# A nanobody against an Spx/MgsR family regulatory protein

The target was an Spx/MgsR family RNA polymerase-binding regulatory protein from Alphaproteobacteria: MLKMFGLKKCSTCQKAMGYLDEKRKAYHFSDVKEDELSKDQVAKWSKALGGWEKMINRAGYTWRGLPKAETENLTEAKAVTLALKNPSLIRRPLIEHKDGSVTVGFSEKVRGFIG

The starting nanobody, numbered sequentially along its chain, was: QVQLQESGGGLVMTGGSLRLSCAVSGRSVDSYDMAWFRQAPGKEREFVSGMGYILGKTYSADSVKDRFTISRDKTKNTVYLQMNSLKPEDTAVYYCAASKGGLGIGIRRPENYDYWGQGTQVTVSS

This is the structural model for those sequences.
Amino acid sequence: MLKMFGLKKCSTCQKAMGYLDEKRKAYHFSDVKEDELSKDQVAKWSKALGGWEKMINRAGYTWRGLPKAETENLTEAKAVTLALKNPSLIRRPLIEHKDGSVTVGFSEKVRGFIG
Amino acid sequence: QVQLQESGGGLVMTGGSLRLSCAVSGRSVDSYDMAWFRQAPGKEREFVSGMGYILGKTYSADSVKDRFTISRDKTKNTVYLQMNSLKPEDTAVYYCAASKGGLGIGIRRPENYDYWGQGTQVTVSS
């Protein structure tokens, strides 16, 4: 079963859920601010995406509002900790596909991957 | 946590109507995917009708889709199942269920639910 993570009010997340319903594909959506994320889960996402830079949104208000000491010289471990403290940093929607692969966003490439 | 309490069950004649209620405590009814399931003696629990909270979409089993309507009332923090044109095969214990996650078409699967009520009996006589 496809697992989707994001924010329930995010328009891209809602578009993704609508698309999956139209295609009659099962999913489970979790709001990352309402459900606790585990360290292991976030670390797995980062690794599957090819590193924390692929997982973390550095273009938004949450990132820009963080102290420079927290965002400088990120390691994978430090980035995972930062994402756990600030779940809105995780690019949305984050999708765990049936085959174990992970994607972020809902581009045409992601839609093609889903089918 | 969330507690669910069903009410409104009882004995009703074939062709009659009944409205079941599921009072939700602890959090707003608008924060959950909500569904009704039923279980007749000797049968597995089956999906009746559900409502997704994020997209507002409703889902119904084919056997009830023209006769039963799910709805909710935010003011009373309650989910309803309006049951019309009742048949003896509708006789069952009816359960309310709630999920924190958005389920889409998975709303039909009982294993996807985090919270369950204790059930209310509906008996449809000839």

All structures and outcomes described here were predicted by computation, not measured.

Variant 1. L55→W/R109→S was expected to hurt. In CDR2, the larger W55 kept leucine's contact with target Q14 and also reached M17, while position 109 in CDR3 had no steady partner before or after. Binder K100 gained a backbone hydrogen bond to target H28, but binder Y59 and I105 both lost theirs to target D21, which may have outweighed the added packing.

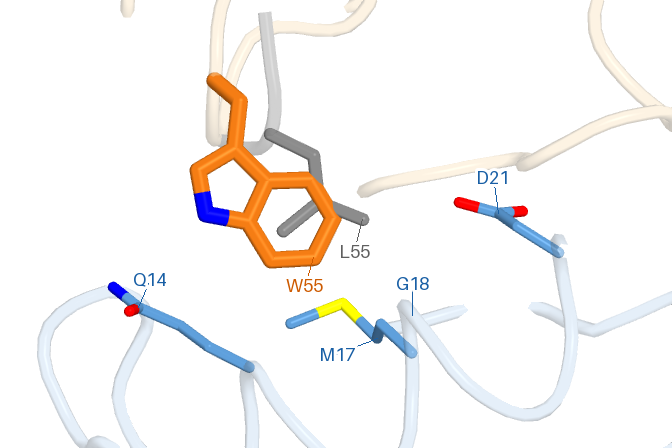
L55→W beside target Q14, M17, G18 and D21, with the old side chain gray, the new one orange and the target residues blue. Each close-up shows one of several predicted models, with close polar atoms joined by dashes; the discussion ignores those that don't recur across predictions.

Variant 2. I105→W, in CDR3, was expected to help and became the parent sequence. Tryptophan lay against target R24, as isoleucine had, but gave up the backbone hydrogen bond to D21. Elsewhere, binder K57 formed a salt bridge with D21 and binder L103 paired its backbone with target Y27, although binder Y53 left target K8. The benefit may have come from these neighboring adjustments.

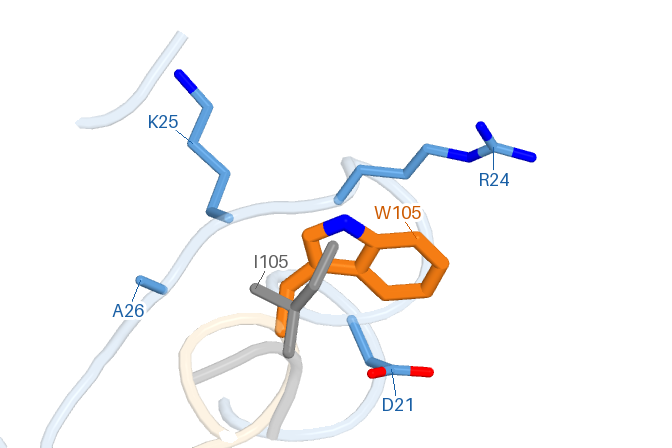
I105→W with target D21, R24, K25 and A26.

Variant 3. The CDR2 mutation I54→N was expected to hurt. Isoleucine had rested against target K8, M17 and F29, whereas asparagine met only Q14, and binder L55 lost M17 as well. A short polar amide was probably a poor match for the nonpolar surface offered by methionine, phenylalanine and the stem of a lysine.

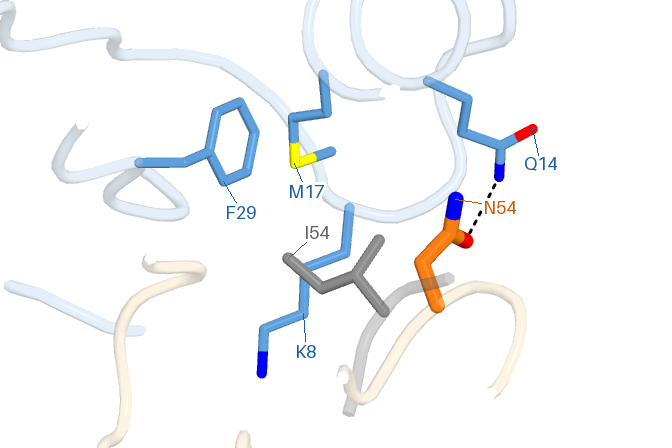
I54→N among target K8, Q14, M17 and F29.

Variant 4. Y59→F/L103→V was expected to hurt badly. Without a hydroxyl, F59 in CDR2 could not hydrogen-bond to target D21, and the salt bridge from binder K57 also disappeared. In CDR3, the shorter V103 only grazed target Y27 and H28, losing leucine's backbone bond to the first and its packing on the second. Either mutation could have been responsible.

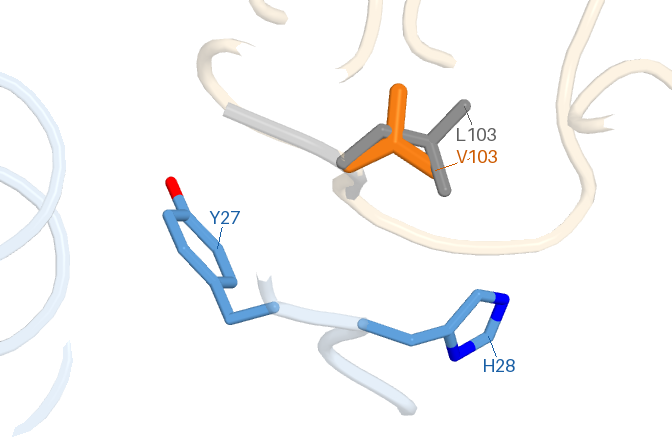
L103→V next to target Y27 and H28.

Variant 5. With G106→K, the expectation was of serious harm. This CDR3 glycine had only brushed target A26, and the lysine variant yielded no reliable model of the complex. The contacts did not explain the result, though the loop may have needed glycine's small size or backbone freedom.

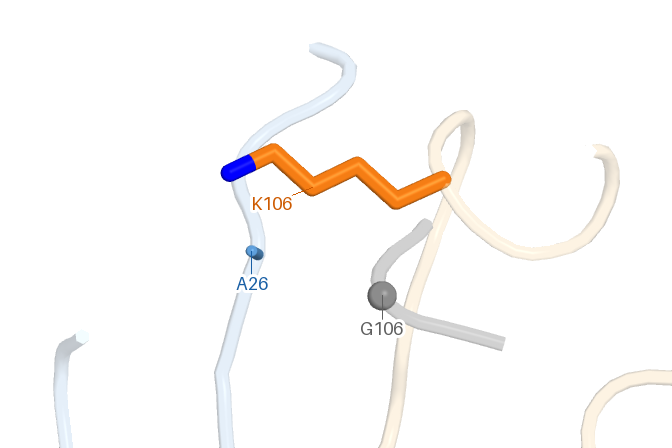
G106→K near target A26.

Variant 6. G102→S/W105→P, both in CDR3, was expected to help and was carried forward. S102 preserved the backbone-to-backbone hydrogen bond with target F29. Where tryptophan had packed only on target R24, proline fitted against D21, R24, K25, A26 and Y27, although binder L103 lost its backbone bond to Y27. Wider contact and a stiffer loop were plausible advantages, but the effects of the two mutations could not be separated.

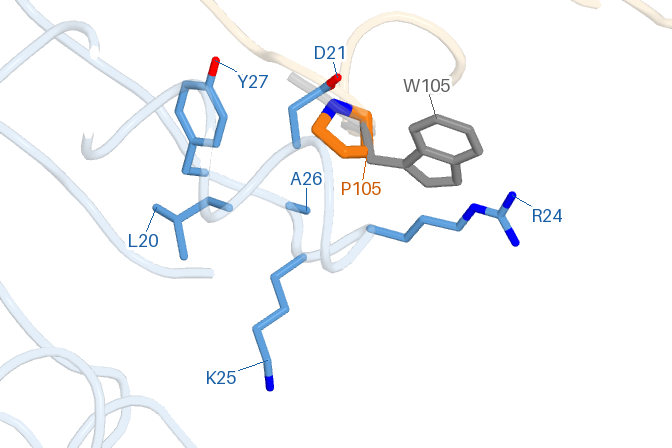
W105→P against target L20, D21, R24, K25, A26 and Y27.

Variant 7. S99→K was expected to make little difference, and the parent sequence stayed. Lysine, in CDR3, packed against target H28, which serine had scarcely reached, and neighboring K100 picked up target H28, E34 and D35. However, binder L55 lost target M17 and binder P105 lost target A26, so the gains and losses may have cancelled.

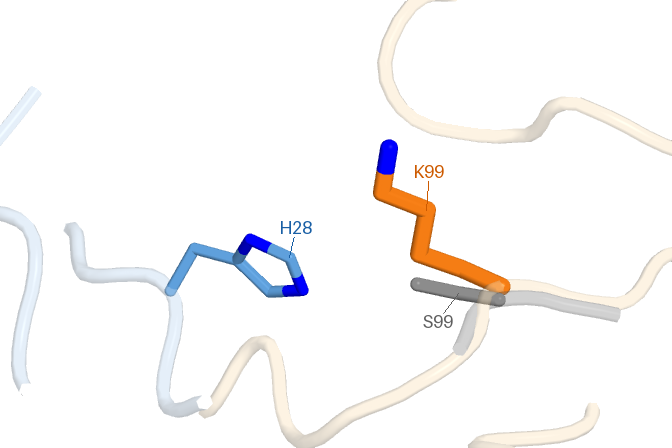
S99→K beside target H28.

Variant 8. R27→L/Y59→D was expected to hurt greatly. Binder R27, in CDR1, had made only glancing contact with target E34, and leucine made no lasting contact at all. D59 lost tyrosine's hydrogen bond to target D21. Placing one carboxylate near another seemed the likelier problem, although the loss of arginine's charge could have contributed.

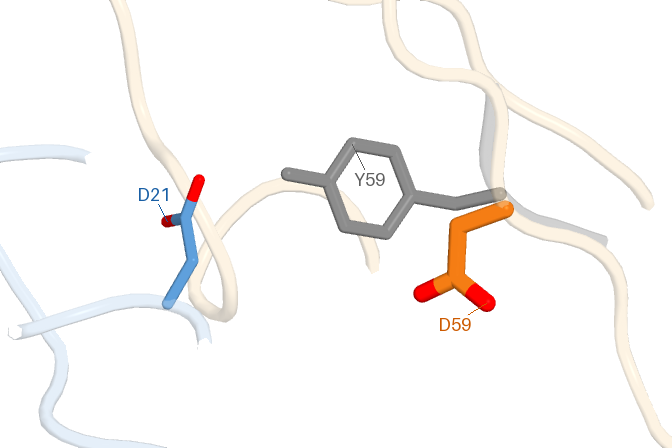
Y59→D with target D21.

Variant 9. S102→D/L103→K was also expected to hurt severely. In the parent sequence, S102 bonded to the backbone of target F29 and L103 lay on target H28; the variant could not be placed on the target with confidence. Two charges may have been costly to bury along this closely fitting part of CDR3.

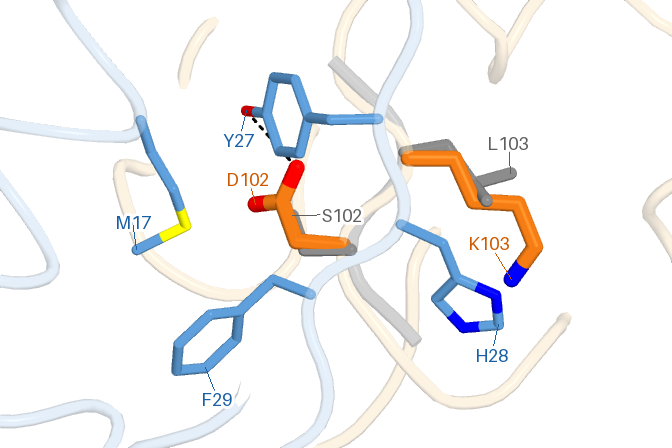
S102→D/L103→K near target M17, Y27, H28 and F29.

Variant 10. On its own, L103→W was expected to hurt. Tryptophan retained the contact with target H28 and extended to M1. Yet binder K57 and Y59 both lost their polar bonds to target D21, and binder P105 came away from target R24. The bulky ring seemed to have gained local contact by shifting the rest of the interface.

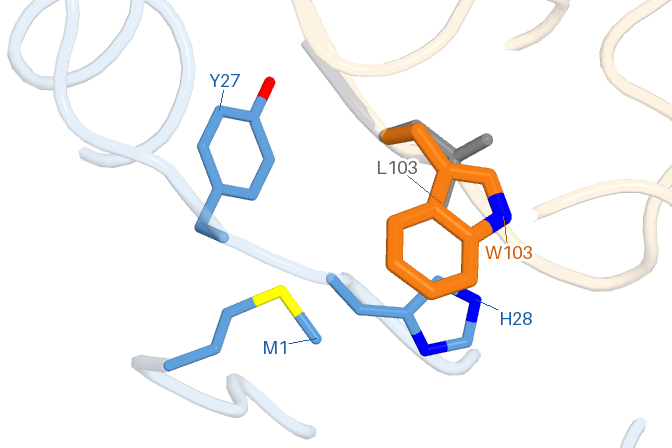
L103→W with target M1, Y27 and H28.

Variant 11. I54→L/S102→T was expected to do substantial harm. No dependable binding arrangement emerged to replace the packing of I54 on target K8, M17 and F29 or the backbone bond from S102 to F29. Both mutations were chemically conservative, which suggested that shape mattered at one or both sites: leucine moved a side-chain branch outward, and threonine added one beside the backbone.

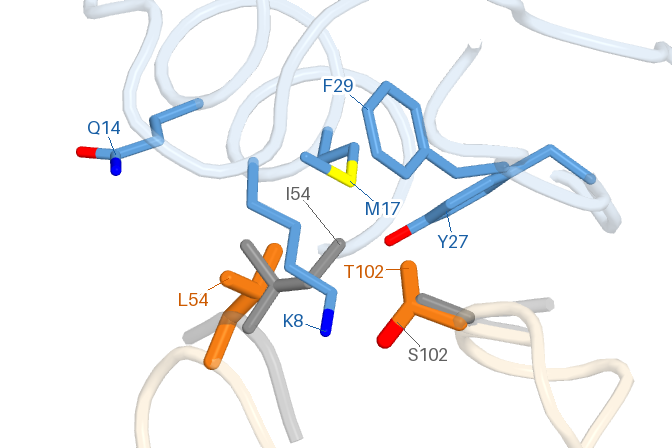
I54→L/S102→T among target K8, Q14, M17, Y27 and F29.

Variant 12. For G101→W/L103→F, the expectation was that it would hurt considerably. Glycine had barely met target H28 and F29, whereas W101 covered H28, S30 and D35. F103 kept leucine's contact with H28 and added M1. Farther along CDR3, P105 lost target A26 and Y27, so the two large rings may have pushed the loop out of position.

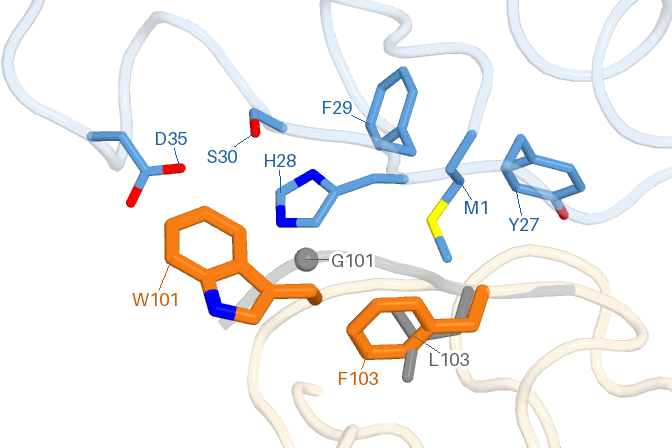
G101→W/L103→F with target M1, Y27, H28, F29, S30 and D35.

Variant 13. S99→Y/G104→S was expected to hurt heavily. The original CDR3 residues had made only faint contacts, S99 with target H28 and G104 with target D21 and Y27, and the variant gave no trustworthy model of the complex. Since position 99 had accepted a long lysine, the lost glycine was a reasonable suspect, but this remained untested.

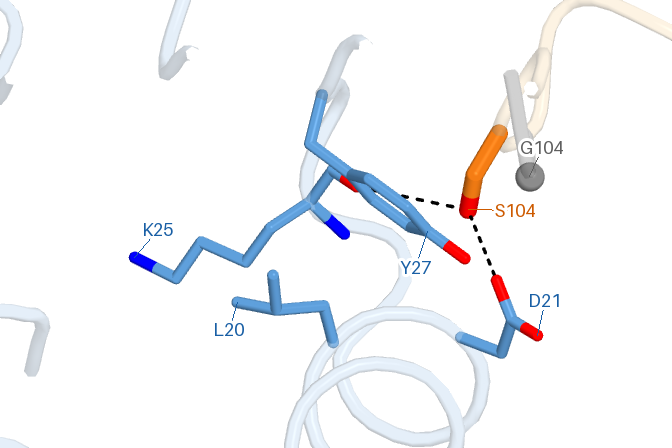
G104→S near target L20, D21, K25 and Y27.

Variant 14. The single mutation L55→Q was expected to hurt markedly. Leucine had packed against Q14 and M17 on a target helix, while glutamine merely skimmed Q14 and G18. Binder S102 gained contact with target F29, evidently without compensating. This part of the helix appeared to favor leucine's hydrocarbon over a polar amide.

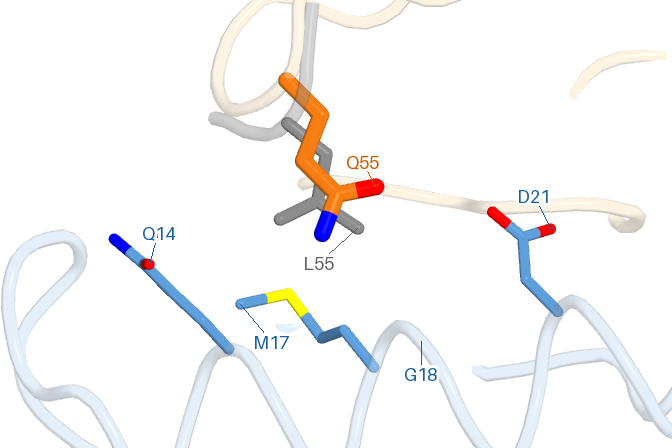
L55→Q beside target Q14, M17, G18 and D21.

Variant 15. Y59→K/P105→W was expected to help and became the new parent sequence. Lysine replaced tyrosine's hydrogen bond to target D21 with a salt bridge. W105 packed on target D21, R24 and K25, giving up proline's contacts with A26 and Y27, and hydrogen-bonded to the backbone of D21 and K25. Unlike proline, tryptophan has ring and backbone NH groups to donate. Binder L103 regained its backbone bond to target Y27, while L55 left target Q14. Because tryptophan had earlier given way to proline, its merit here may have depended on K59 or S102.

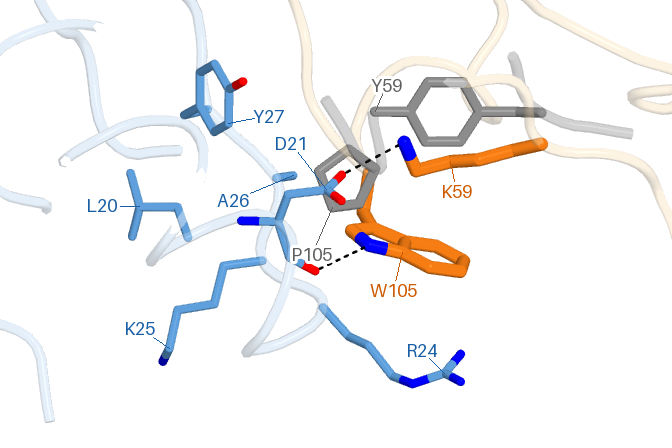
Y59→K/P105→W with target L20, D21, R24, K25, A26 and Y27.

Variant 16. I54→V/G101→N was expected neither to help nor to hurt appreciably, and was not kept. Valine, branched like isoleucine, maintained the packing on target K8, M17 and F29. N101 turned glycine's faint contacts with target H28 and F29 into packing and hydrogen-bonded to S30. Binder N112 lost target M1, and small gains elsewhere brought no net advantage.

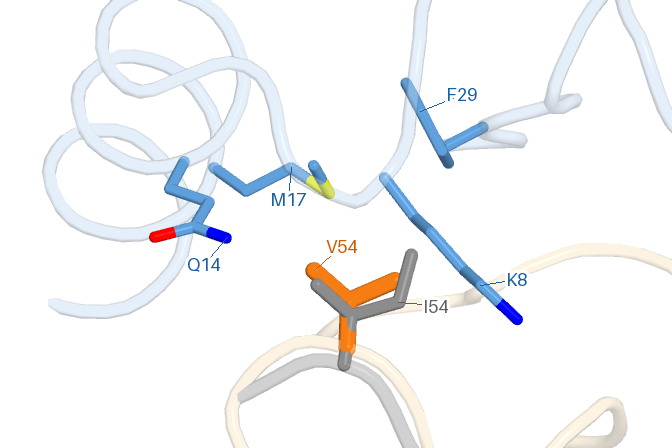
I54→V among target K8, Q14, M17 and F29.

Variant 17. I54→Q/S102→I was expected to hurt sharply. Q54 made no steady contact, and I102, still bonded to the backbone of target F29, took over the K8, M17 and F29 patch that I54 had occupied. Binder L55 lost target M17, and K59 lost its salt bridge to target D21. Covering the patch from CDR3 apparently could not replace a well-seated CDR2.

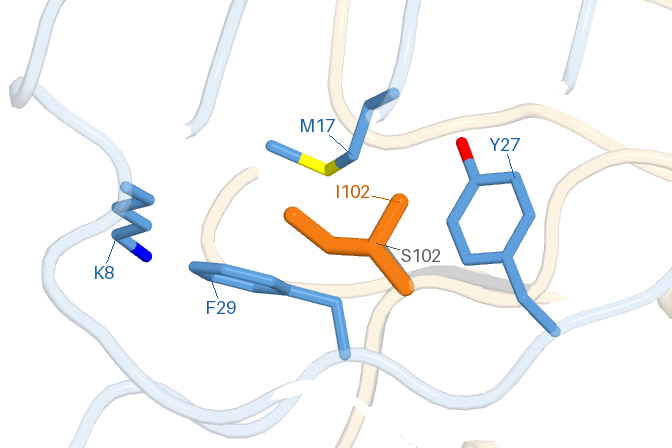
S102→I against target K8, M17, Y27 and F29.

Variant 18. L55→I/N112→D was expected to hurt a great deal. Isoleucine lost leucine's packing on target M17 and only brushed D21, while D112 in CDR3 barely reached target M1, on which asparagine had rested. The altered branching, the new charge or both could have been the cause.

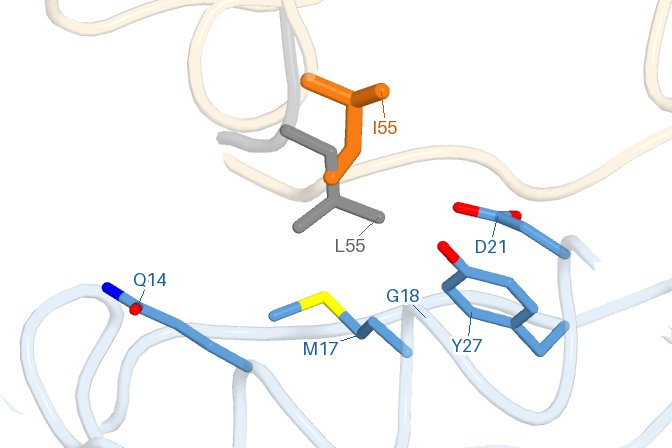
L55→I near target Q14, M17, G18, D21 and Y27.

The best design overall was variant 15, which carried Y59→K/G102→S/I105→W relative to the start. It was predicted to be a large improvement, and its interface was modelled with confidence.

Its sequence was: QVQLQESGGGLVMTGGSLRLSCAVSGRSVDSYDMAWFRQAPGKEREFVSGMGYILGKTKSADSVKDRFTISRDKTKNTVYLQMNSLKPEDTAVYYCAASKGSLGWGIRRPENYDYWGQGTQVTVSS

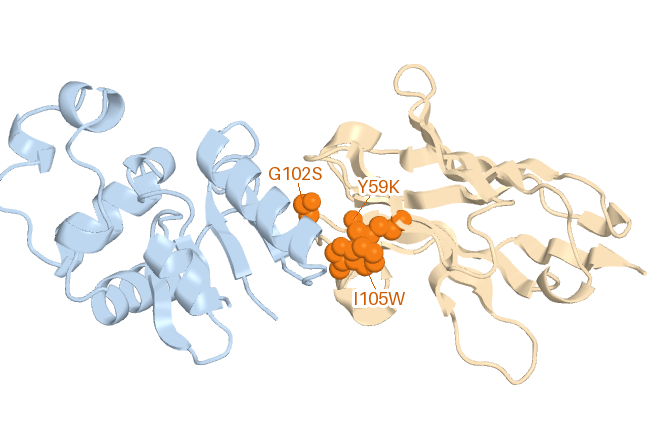
The whole final complex, with the target pale blue, the binder pale orange and the side chains that differ from the start as orange spheres.

In CDR2, the predictions favored a branched nonpolar residue at 54, isoleucine or possibly valine, against target K8, M17 and F29, and leucine at 55 against M17. Polar amides at these positions were expected to hurt. Position 59 did best with a partner for target D21, either tyrosine's hydroxyl or, in the best design, lysine's positive charge. Variants carrying phenylalanine or aspartate there fared poorly.

In CDR3, the predictions favored backbone pairing with target F29 and Y27, supplied by a small residue at 102 and by leucine at 103, which also covered H28. Position 105 suited a ring, proline or tryptophan depending on context, against the target stretch around D21, R24 and K25. Glycines 104 and 106 were best left alone, as was N112 beside target M1, although only 106 was changed in isolation. The features to avoid were charge or extra bulk at 102 and 103, and added contacts that came at the expense of those with target D21 and M17.